The surface covered by this binder combined a stretch of helix, several strands bearing hydrophobic side chains, and surrounding loops rich in polar and charged residues. It belonged to a nuclear transport factor 2 family protein from Nocardiopsaceae, and the binder was a nanobody of 126 residues. All structures and binding outcomes described here were computed, and none was measured.

Target sequence, possibly one domain of the protein: MTVEKEAGPRLDVDTLRHAVEDRDSEAMLSLFTEDAEYELINRNAPPGSPHALHGREEIGAAVRDVFSRDMTHELVSVVIEEDHAAYEELCTYPDGSRVLAIAMLDLTDGRIASCRTIEAWDE

Starting nanobody: QVQLQESGGGLVQAGGSLRLSCAASGNVPSNMLYGWYRQAPGKERELVASISDSDITYYADSVKGRFTISRDNAKNTVYLQMNSLKPEDTAVYYCAAQKTGGFVVFRKDEKYYDYWGQGTQVTVSS

The two are predicted to dock like this:
Amino acid sequence: MTVEKEAGPRLDVDTLRHAVEDRDSEAMLSLFTEDAEYELINRNAPPGSPHALHGREEIGAAVRDVFSRDMTHELVSVVIEEDHAAYEELCTYPDGSRVLAIAMLDLTDGRIASCRTIEAWDE
Amino acid sequence: QVQLQESGGGLVQAGGSLRLSCAASGNVPSNMLYGWYRQAPGKERELVASISDSDITYYADSVKGRFTISRDNAKNTVYLQMNSLKPEDTAVYYCAAQKTGGFVVFRKDEKYYDYWGQGTQVTVSS
């Protein structure tokens, strides 16, 4: 007889939406584990030379910089599973230039333990 | 689509100062990171300083404390204030720019810069 494991906590989507759309850096950081790993892939950080951030301190500095800019942020879609999630975020500068990001997340007890984000932007 | 034009180069004695300007024209987007490169005769082009759209800066070790990069977004202009100039600073100085995503990633490699000016000569006499 196999005992089914109880579902663990899931990513808090309400907090994610608030953090992204209201540019709340502290709320965003609350979603990460203390020792979380973050990897960014974009045109300036290709797969062969990605940009990596280690732990909340480094991730926090980057998030605070991004959220300080005069951009709007929209959480376009989210897919949630127990151990991982993915979300799509659209950022728009005042001149209409857009940055689209897709983040793949690995979760520990509902918090982000690792994140890989791919970004693309308007020409 | 974006054109960069440098000005302010010239001849100056060692210990002197110059201020370079880089005017960006055309359809200049908000998400530009600007850099100043220089190339001395017989040397590879090197990144001297760069500045992001949120005013985060980088400086090469050889110029820290002597050079200051700044930007005036209303004029789409980037400046390089060069103080305490040395003969070793003699080079053609180029303004360069790249678009960034949400995250700013500073890269020294020229291949990440999409737009380049024609260059302005700086000559520092001993």

Residues are numbered sequentially along each chain, without an antibody numbering scheme. In the starting model, the nanobody's CDR3 loop laid Phe103 against the target's Tyr38, Leu40, Leu53, Ala62 and Val66. Binder Ser30 in CDR1 hydrogen-bonded to target Asp95, and binder Ser54 in CDR2 to target Asp65. Every mutant was made from the best design so far, called the current lead, and compared with it.

When the binder took on N31T+Q98P+G102T, its predicted engagement with the target was severely impaired. Asn31 in CDR1 had rested against the target's Tyr93. In CDR3, Gln98 had hydrogen-bonded to target Asn44, and the Gly102 backbone to target Arg69 and Glu119. The mutant could not be placed reliably, so its contacts were unknown. Proline cannot replace glutamine's hydrogen bond, and branched threonine restricts a backbone that glycine leaves free, but no single change could be blamed.

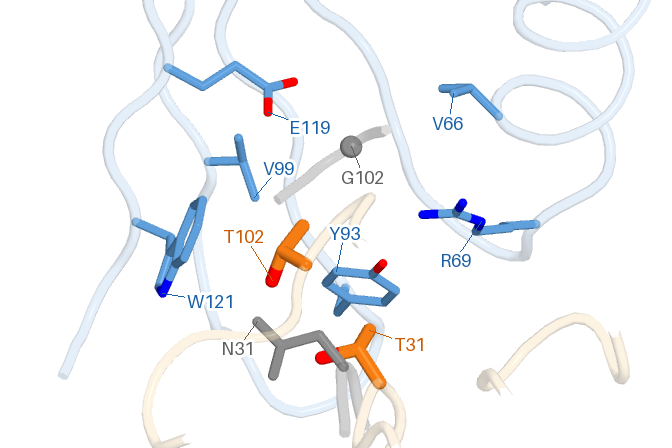
G102T and N31T, laid onto the earlier pose near target Arg69, Tyr93 and Glu119, with old side chains in gray, new ones in orange and target residues in blue. Here and below, any dashes link polar atoms that lie close in one sampled model; the description keeps to bonds found in a majority of the models.

For G101Y+Y112L+D114S, the prediction was a large impairment. These CDR3 changes replaced a glycine whose backbone bonded to target Arg69, a tyrosine lying against target Asn44 and Pro46, and an aspartate forming a salt bridge with target Arg43. Again no dependable pose emerged. Added bulk at 101, the missing ring at 112 and the lost charge at 114 were all possible causes.

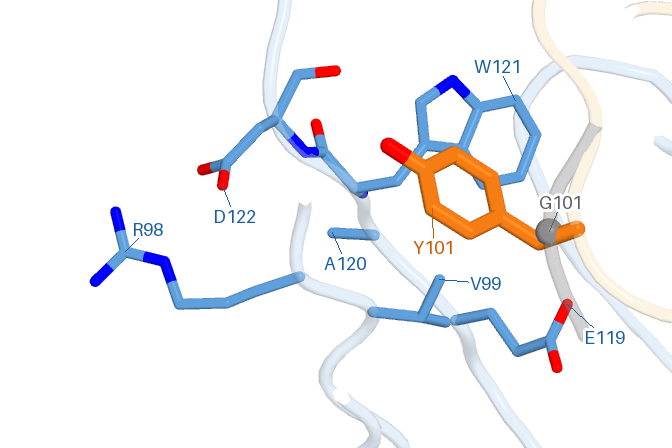
G101Y, laid onto the earlier pose beside target Val99, Glu119 and Trp121.

In the G102N mutant, predicted recognition of the target improved over the starting design. The new CDR3 asparagine kept the backbone hydrogen bonds to target Arg69 and Glu119, while its side chain settled against target Val66 and Val99. It probably filled space that glycine had left empty, and this apparently outweighed the loss of backbone bonds from binder Lys99 to target Asn44 and from binder Gly101 to target Arg69. This mutant became the current lead.

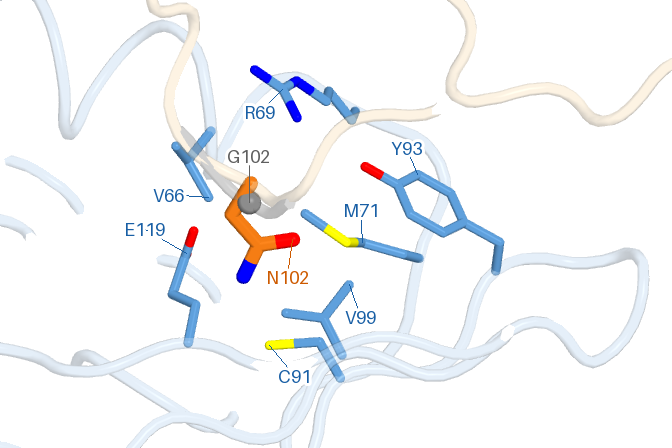
G102N among target Val66, Arg69, Val99 and Glu119.

With D53W+G101L+R107S installed, the nanobody was expected to be a far inferior binder. Asp53 in CDR2 had formed a salt bridge with target Arg69. In CDR3, Gly101 had only grazed the target, while Arg107 had hydrogen-bonded to the loop carrying target Asn44 and Ser49. The mutant's placement was too uncertain to interpret. Like the earlier tyrosine, leucine added bulk at 101, but both came with other changes, so crowding there remained a suspicion.

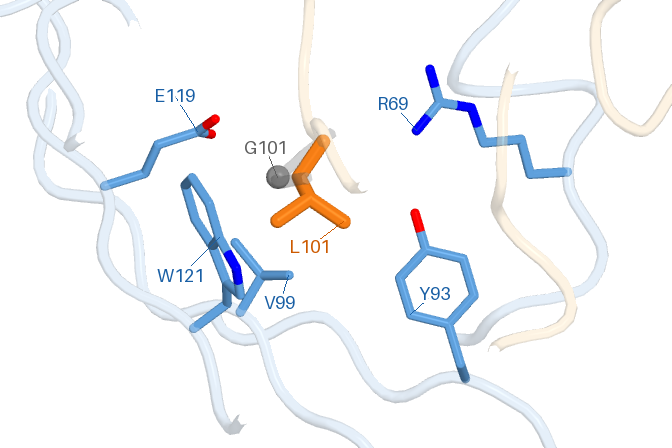
G101L near target Arg69, Val99, Glu119 and Trp121.

Introducing P29R raised predicted binding. Pro29 in CDR1 had made only glancing contact with target Asp95, whereas arginine reached far enough to hydrogen-bond to target Ser97. Its positive charge may also have suited the nearby acidic residues, target Asp95, Asp122 and Glu123. Elsewhere, binder Asn102 gained contact with target Met71 and a hydrogen bond to target Tyr93. P29R was carried forward alongside G102N.

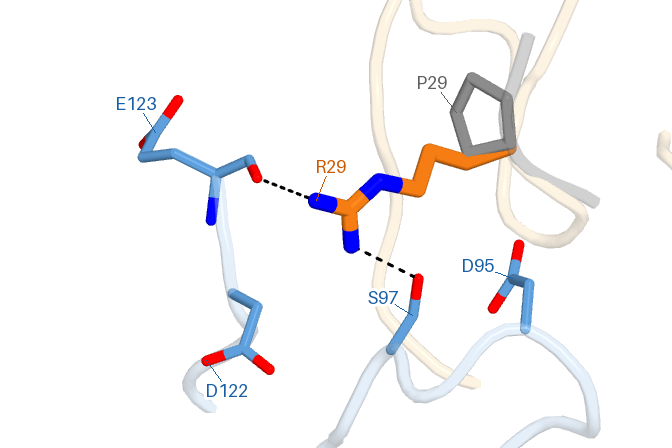
P29R beside target Asp95, Ser97, Asp122 and Glu123.

Once the binder carried Y112K, its modelled engagement with the target was greatly weakened. The CDR3 tyrosine had lain against target Asn44, and with lysine the model found no trustworthy arrangement of the complex. Because this change came alone, it showed that the position mattered to the prediction. A flat ring probably supported this contact, or the shape of CDR3 itself, better than a flexible chain bringing positive charge toward target Arg43.

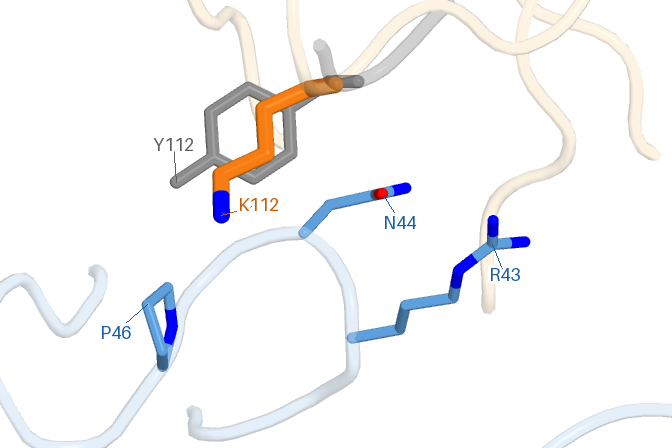
Y112K near target Arg43, Asn44 and Pro46.

The combination D55G+T100G+E110T was a probable improvement, according to the prediction. Position 55 in CDR2 and position 110 in CDR3 had no consistent target contact before or after, and position 100 in CDR3 only brushed target Asn44 and Trp121 as either residue. Binder Asn102 even lost its contact with target Met71, so the contacts did not explain the gain. Removing negative charge or freeing the loops might have helped. All three changes entered the current lead, with none individually credited.

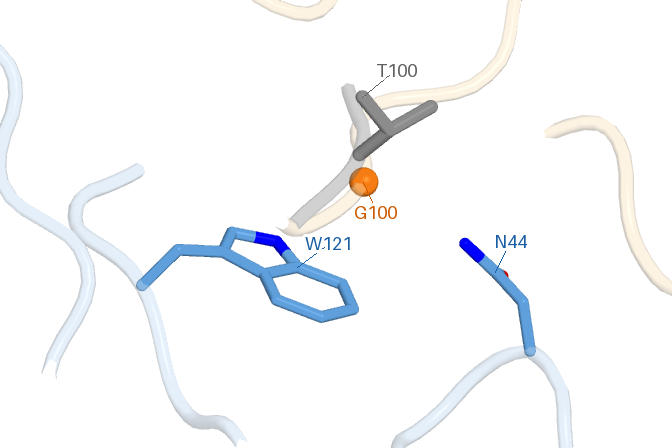
T100G beside target Asn44 and Trp121.

In the N27I mutant, predicted recognition was about equal to that of the current lead. Asn27 in CDR1 had skimmed target Glu123, and isoleucine made no lasting contact. Binder Arg29 now lay against that glutamate and hydrogen-bonded to its backbone, without a clear net benefit. Position 27 seemed peripheral, and the change was not kept.

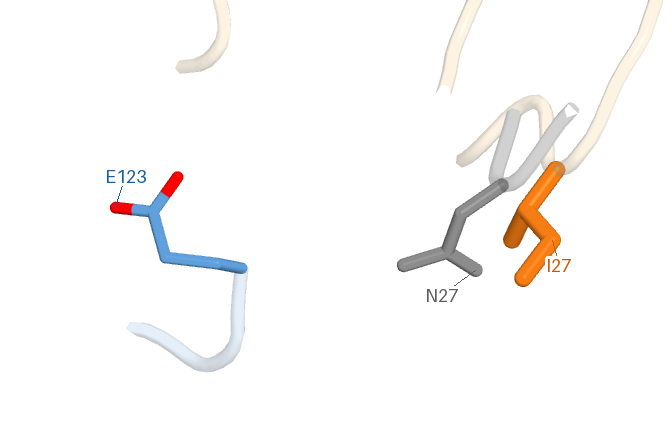
N27I near target Glu123.

With S54Q+K99R+V105I installed, the model indicated an inferior binder. In CDR2, glutamine gave up the Ser54 hydrogen bond to target Asp65 and simply leaned against Asp65 and Arg69. In CDR3, Arg99 behaved like the lysine it replaced, with a backbone bond to target Asn44 and contact with target Glu123. Ile105 kept valine's contact with target His51 and added target Leu40, while binder Phe103 lost target Leu53 and gained Glu119. The missing hydrogen bond or the altered seating of Phe103 could have been responsible.

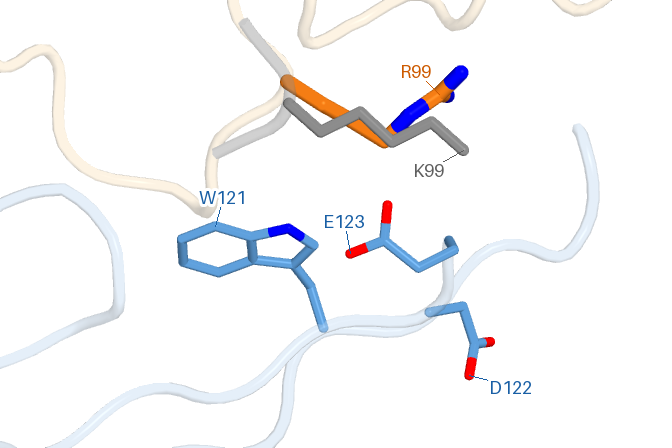
K99R beside target Trp121, Asp122 and Glu123.

Introducing R29M lowered predicted binding. In the current lead, this CDR1 arginine only lightly touched target Asp95, Ser97 and Glu123, and methionine actually made firmer contact with Ser97. Closer contact was evidently not enough. Since arginine outperformed both proline and methionine, its likely advantage was a positive charge near an acidic patch, which can act without a fixed hydrogen bond.

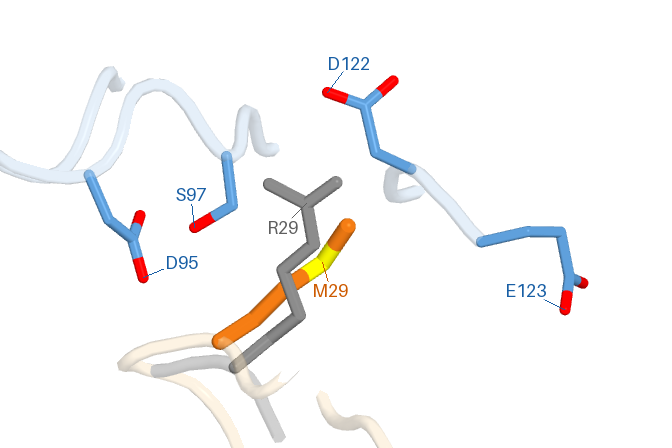
R29M near target Asp95, Ser97, Asp122 and Glu123.

When the binder took on N102E, its computed engagement was badly impaired. Glutamate retained asparagine's contacts with target Val66, Cys91 and Val99, along with the backbone bonds to target Arg69 and Glu119. However, it lost the hydrogen bond to target Tyr93 and placed a negative charge close to target Glu89 and Glu119. Repulsion in a partly enclosed space was the likely cause: a site lined with hydrophobic residues can still have acidic neighbours.

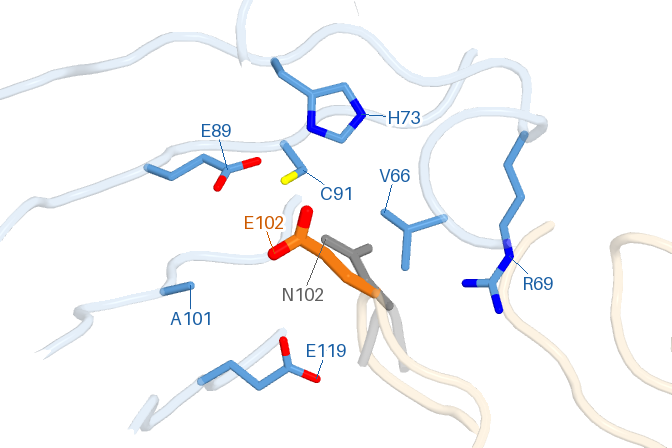
N102E among target Val66, Glu89, Cys91 and Glu119.

For S54Y+K99R+N102A, the predicted effect was an impairment. Tyr54 in CDR2 exchanged serine's bond to target Asp65 for contacts with target Arg69, Asp70 and Tyr93, including a hydrogen bond to the Asp70 backbone. In CDR3, Arg99 added a salt bridge with target Glu123 and contact with target Trp121. Ala102 kept its backbone bonds and touched target Val66, but no longer reached Cys91, Val99 or Tyr93, and binder Phe103 again lost target Leu53. The new contacts apparently failed to offset the losses, although the three changes could not be separated.

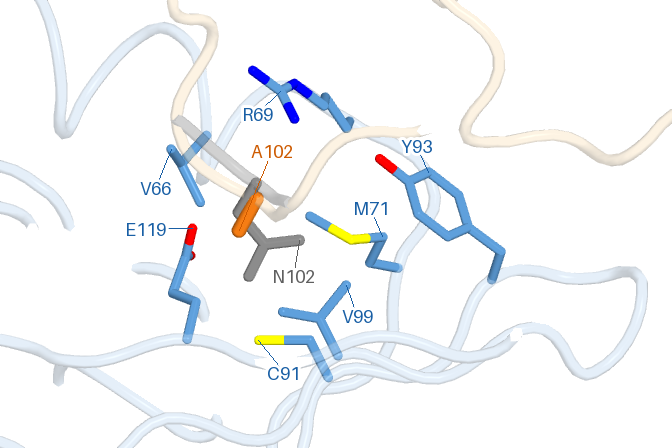
N102A among target Val66, Cys91, Tyr93 and Val99.

In the G100A mutant, recognition was predicted to match that of the current lead. Glycine at this CDR3 position had brushed target Asn44 and Trp121, and alanine brushed only Trp121. Nearby contacts were reshuffled: the backbone bond of binder Lys99 moved from target Asn44 to Trp121, and binder Asn102 traded target Cys91 for Met71. A methyl group seemed to be tolerated without benefit, and glycine stayed.

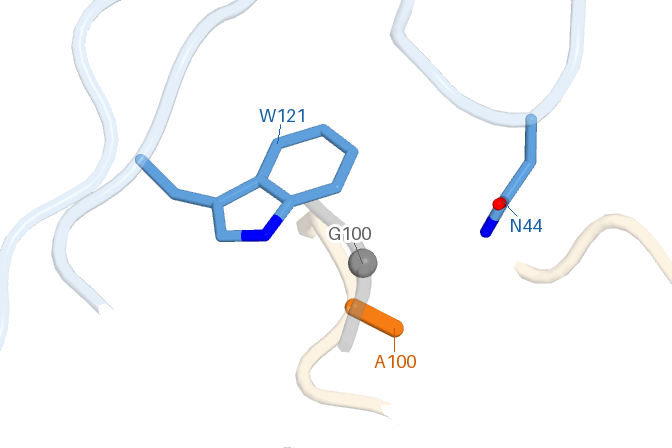
G100A beside target Asn44 and Trp121.

With N102S installed, the nanobody was predicted to be a poorer binder. Serine preserved the backbone bonds and added a hydrogen bond to target Glu119, but lost asparagine's contacts with target Val66, Cys91 and Val99 and its bond to Tyr93. Binder Asp53 gained bonds to target Arg69 and Tyr93, while binder Phe103 lost target Leu53. Serine, like glycine, was probably too small to fill this site.

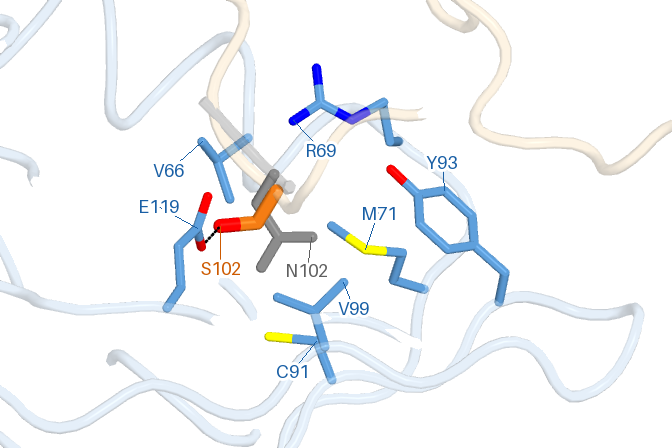
N102S among target Val66, Cys91, Val99 and Glu119.

Introducing S54K sharply lowered predicted binding. A CDR2 lysine might seem a natural partner for target Asp65, yet it merely lay against that residue, losing serine's hydrogen bond and forming no salt bridge. Binder Ser30 also lost its hold on target Tyr93 and Asp95, and binder Asp53 and Asp114 came close to the like charges of target Asp65 and Glu123, respectively. The longer side chain appeared to have shifted the binder unfavorably.

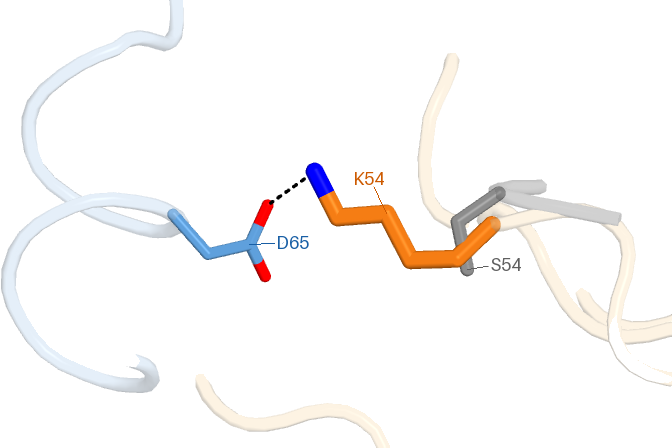
S54K beside target Asp65, with the old binder laid onto the new pose.

When the binder carried S30T+S54D+F103T, its expected engagement was far weaker. Ser30 in CDR1 had contacted target Tyr93 and bonded to Asp95, Ser54 in CDR2 had bonded to target Asp65, and Phe103 in CDR3 had sat against target Tyr38, Leu40, Leu53 and Ala62. No credible pose was obtained. Removing the ring from its hydrophobic patch and setting an aspartate beside Asp65 were both plausible causes, but neither was tested alone.

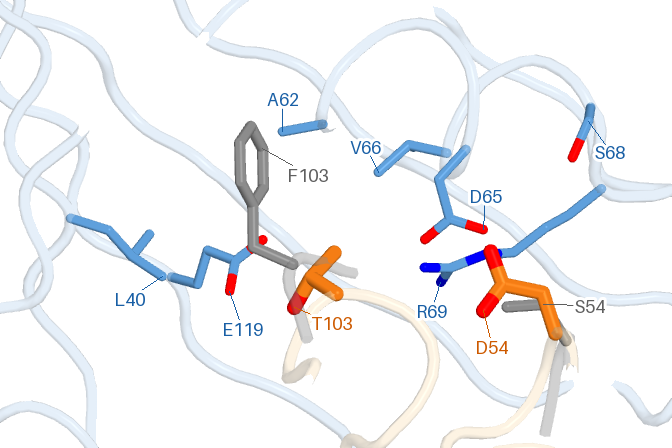
F103T and S54D, laid onto the earlier pose near target Leu40, Ala62, Asp65 and Val66.

The best design overall was P29R+D55G+T100G+G102N+E110T. It was predicted to bind far better than the starting nanobody, and its interface was modelled with confidence.

Final nanobody: QVQLQESGGGLVQAGGSLRLSCAASGNVRSNMLYGWYRQAPGKERELVASISDSGITYYADSVKGRFTISRDNAKNTVYLQMNSLKPEDTAVYYCAAQKGGNFVVFRKDTKYYDYWGQGTQVTVSS

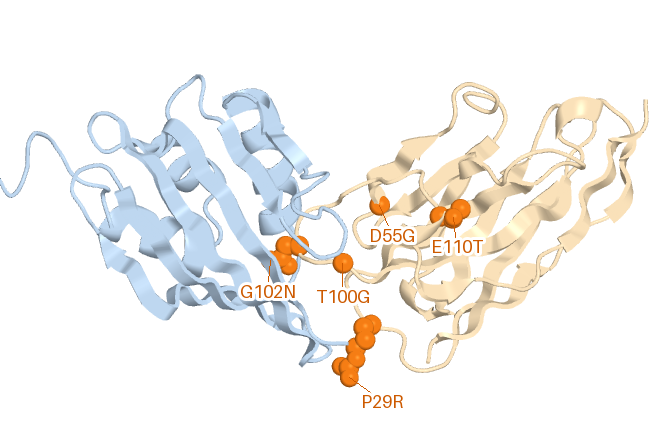
The whole final complex, with the target in pale blue, the binder in pale orange and side chains that differ from the start as orange spheres.

For this target, the predictions favored a medium-sized, neutral, polar side chain at binder position 102, where asparagine fitted against target Val66, Cys91 and Val99 and hydrogen-bonded to Tyr93. They also favored arginine at 29 near the target's acidic residues, a small hydrogen-bonding serine at 54 facing target Asp65, and tyrosine at 112 against target Asn44 and Pro46. Binder Phe103 supplied a large hydrophobic ring, Ser30 and Arg107 supplied hydrogen bonds, and Asp114 paired with target Arg43. These appeared worth keeping, though each was changed only alongside others. Positions 27 and 100 tolerated the replacements tried.

The predictions argued against negative charge or a very small side chain at 102, against lysine at 54 or 112 and, more tentatively, against bulk at 101. Overall, they favored filling the space beside target Val66 and Val99 while preserving the surrounding hydrogen bonds and keeping acidic side chains away from the target's own.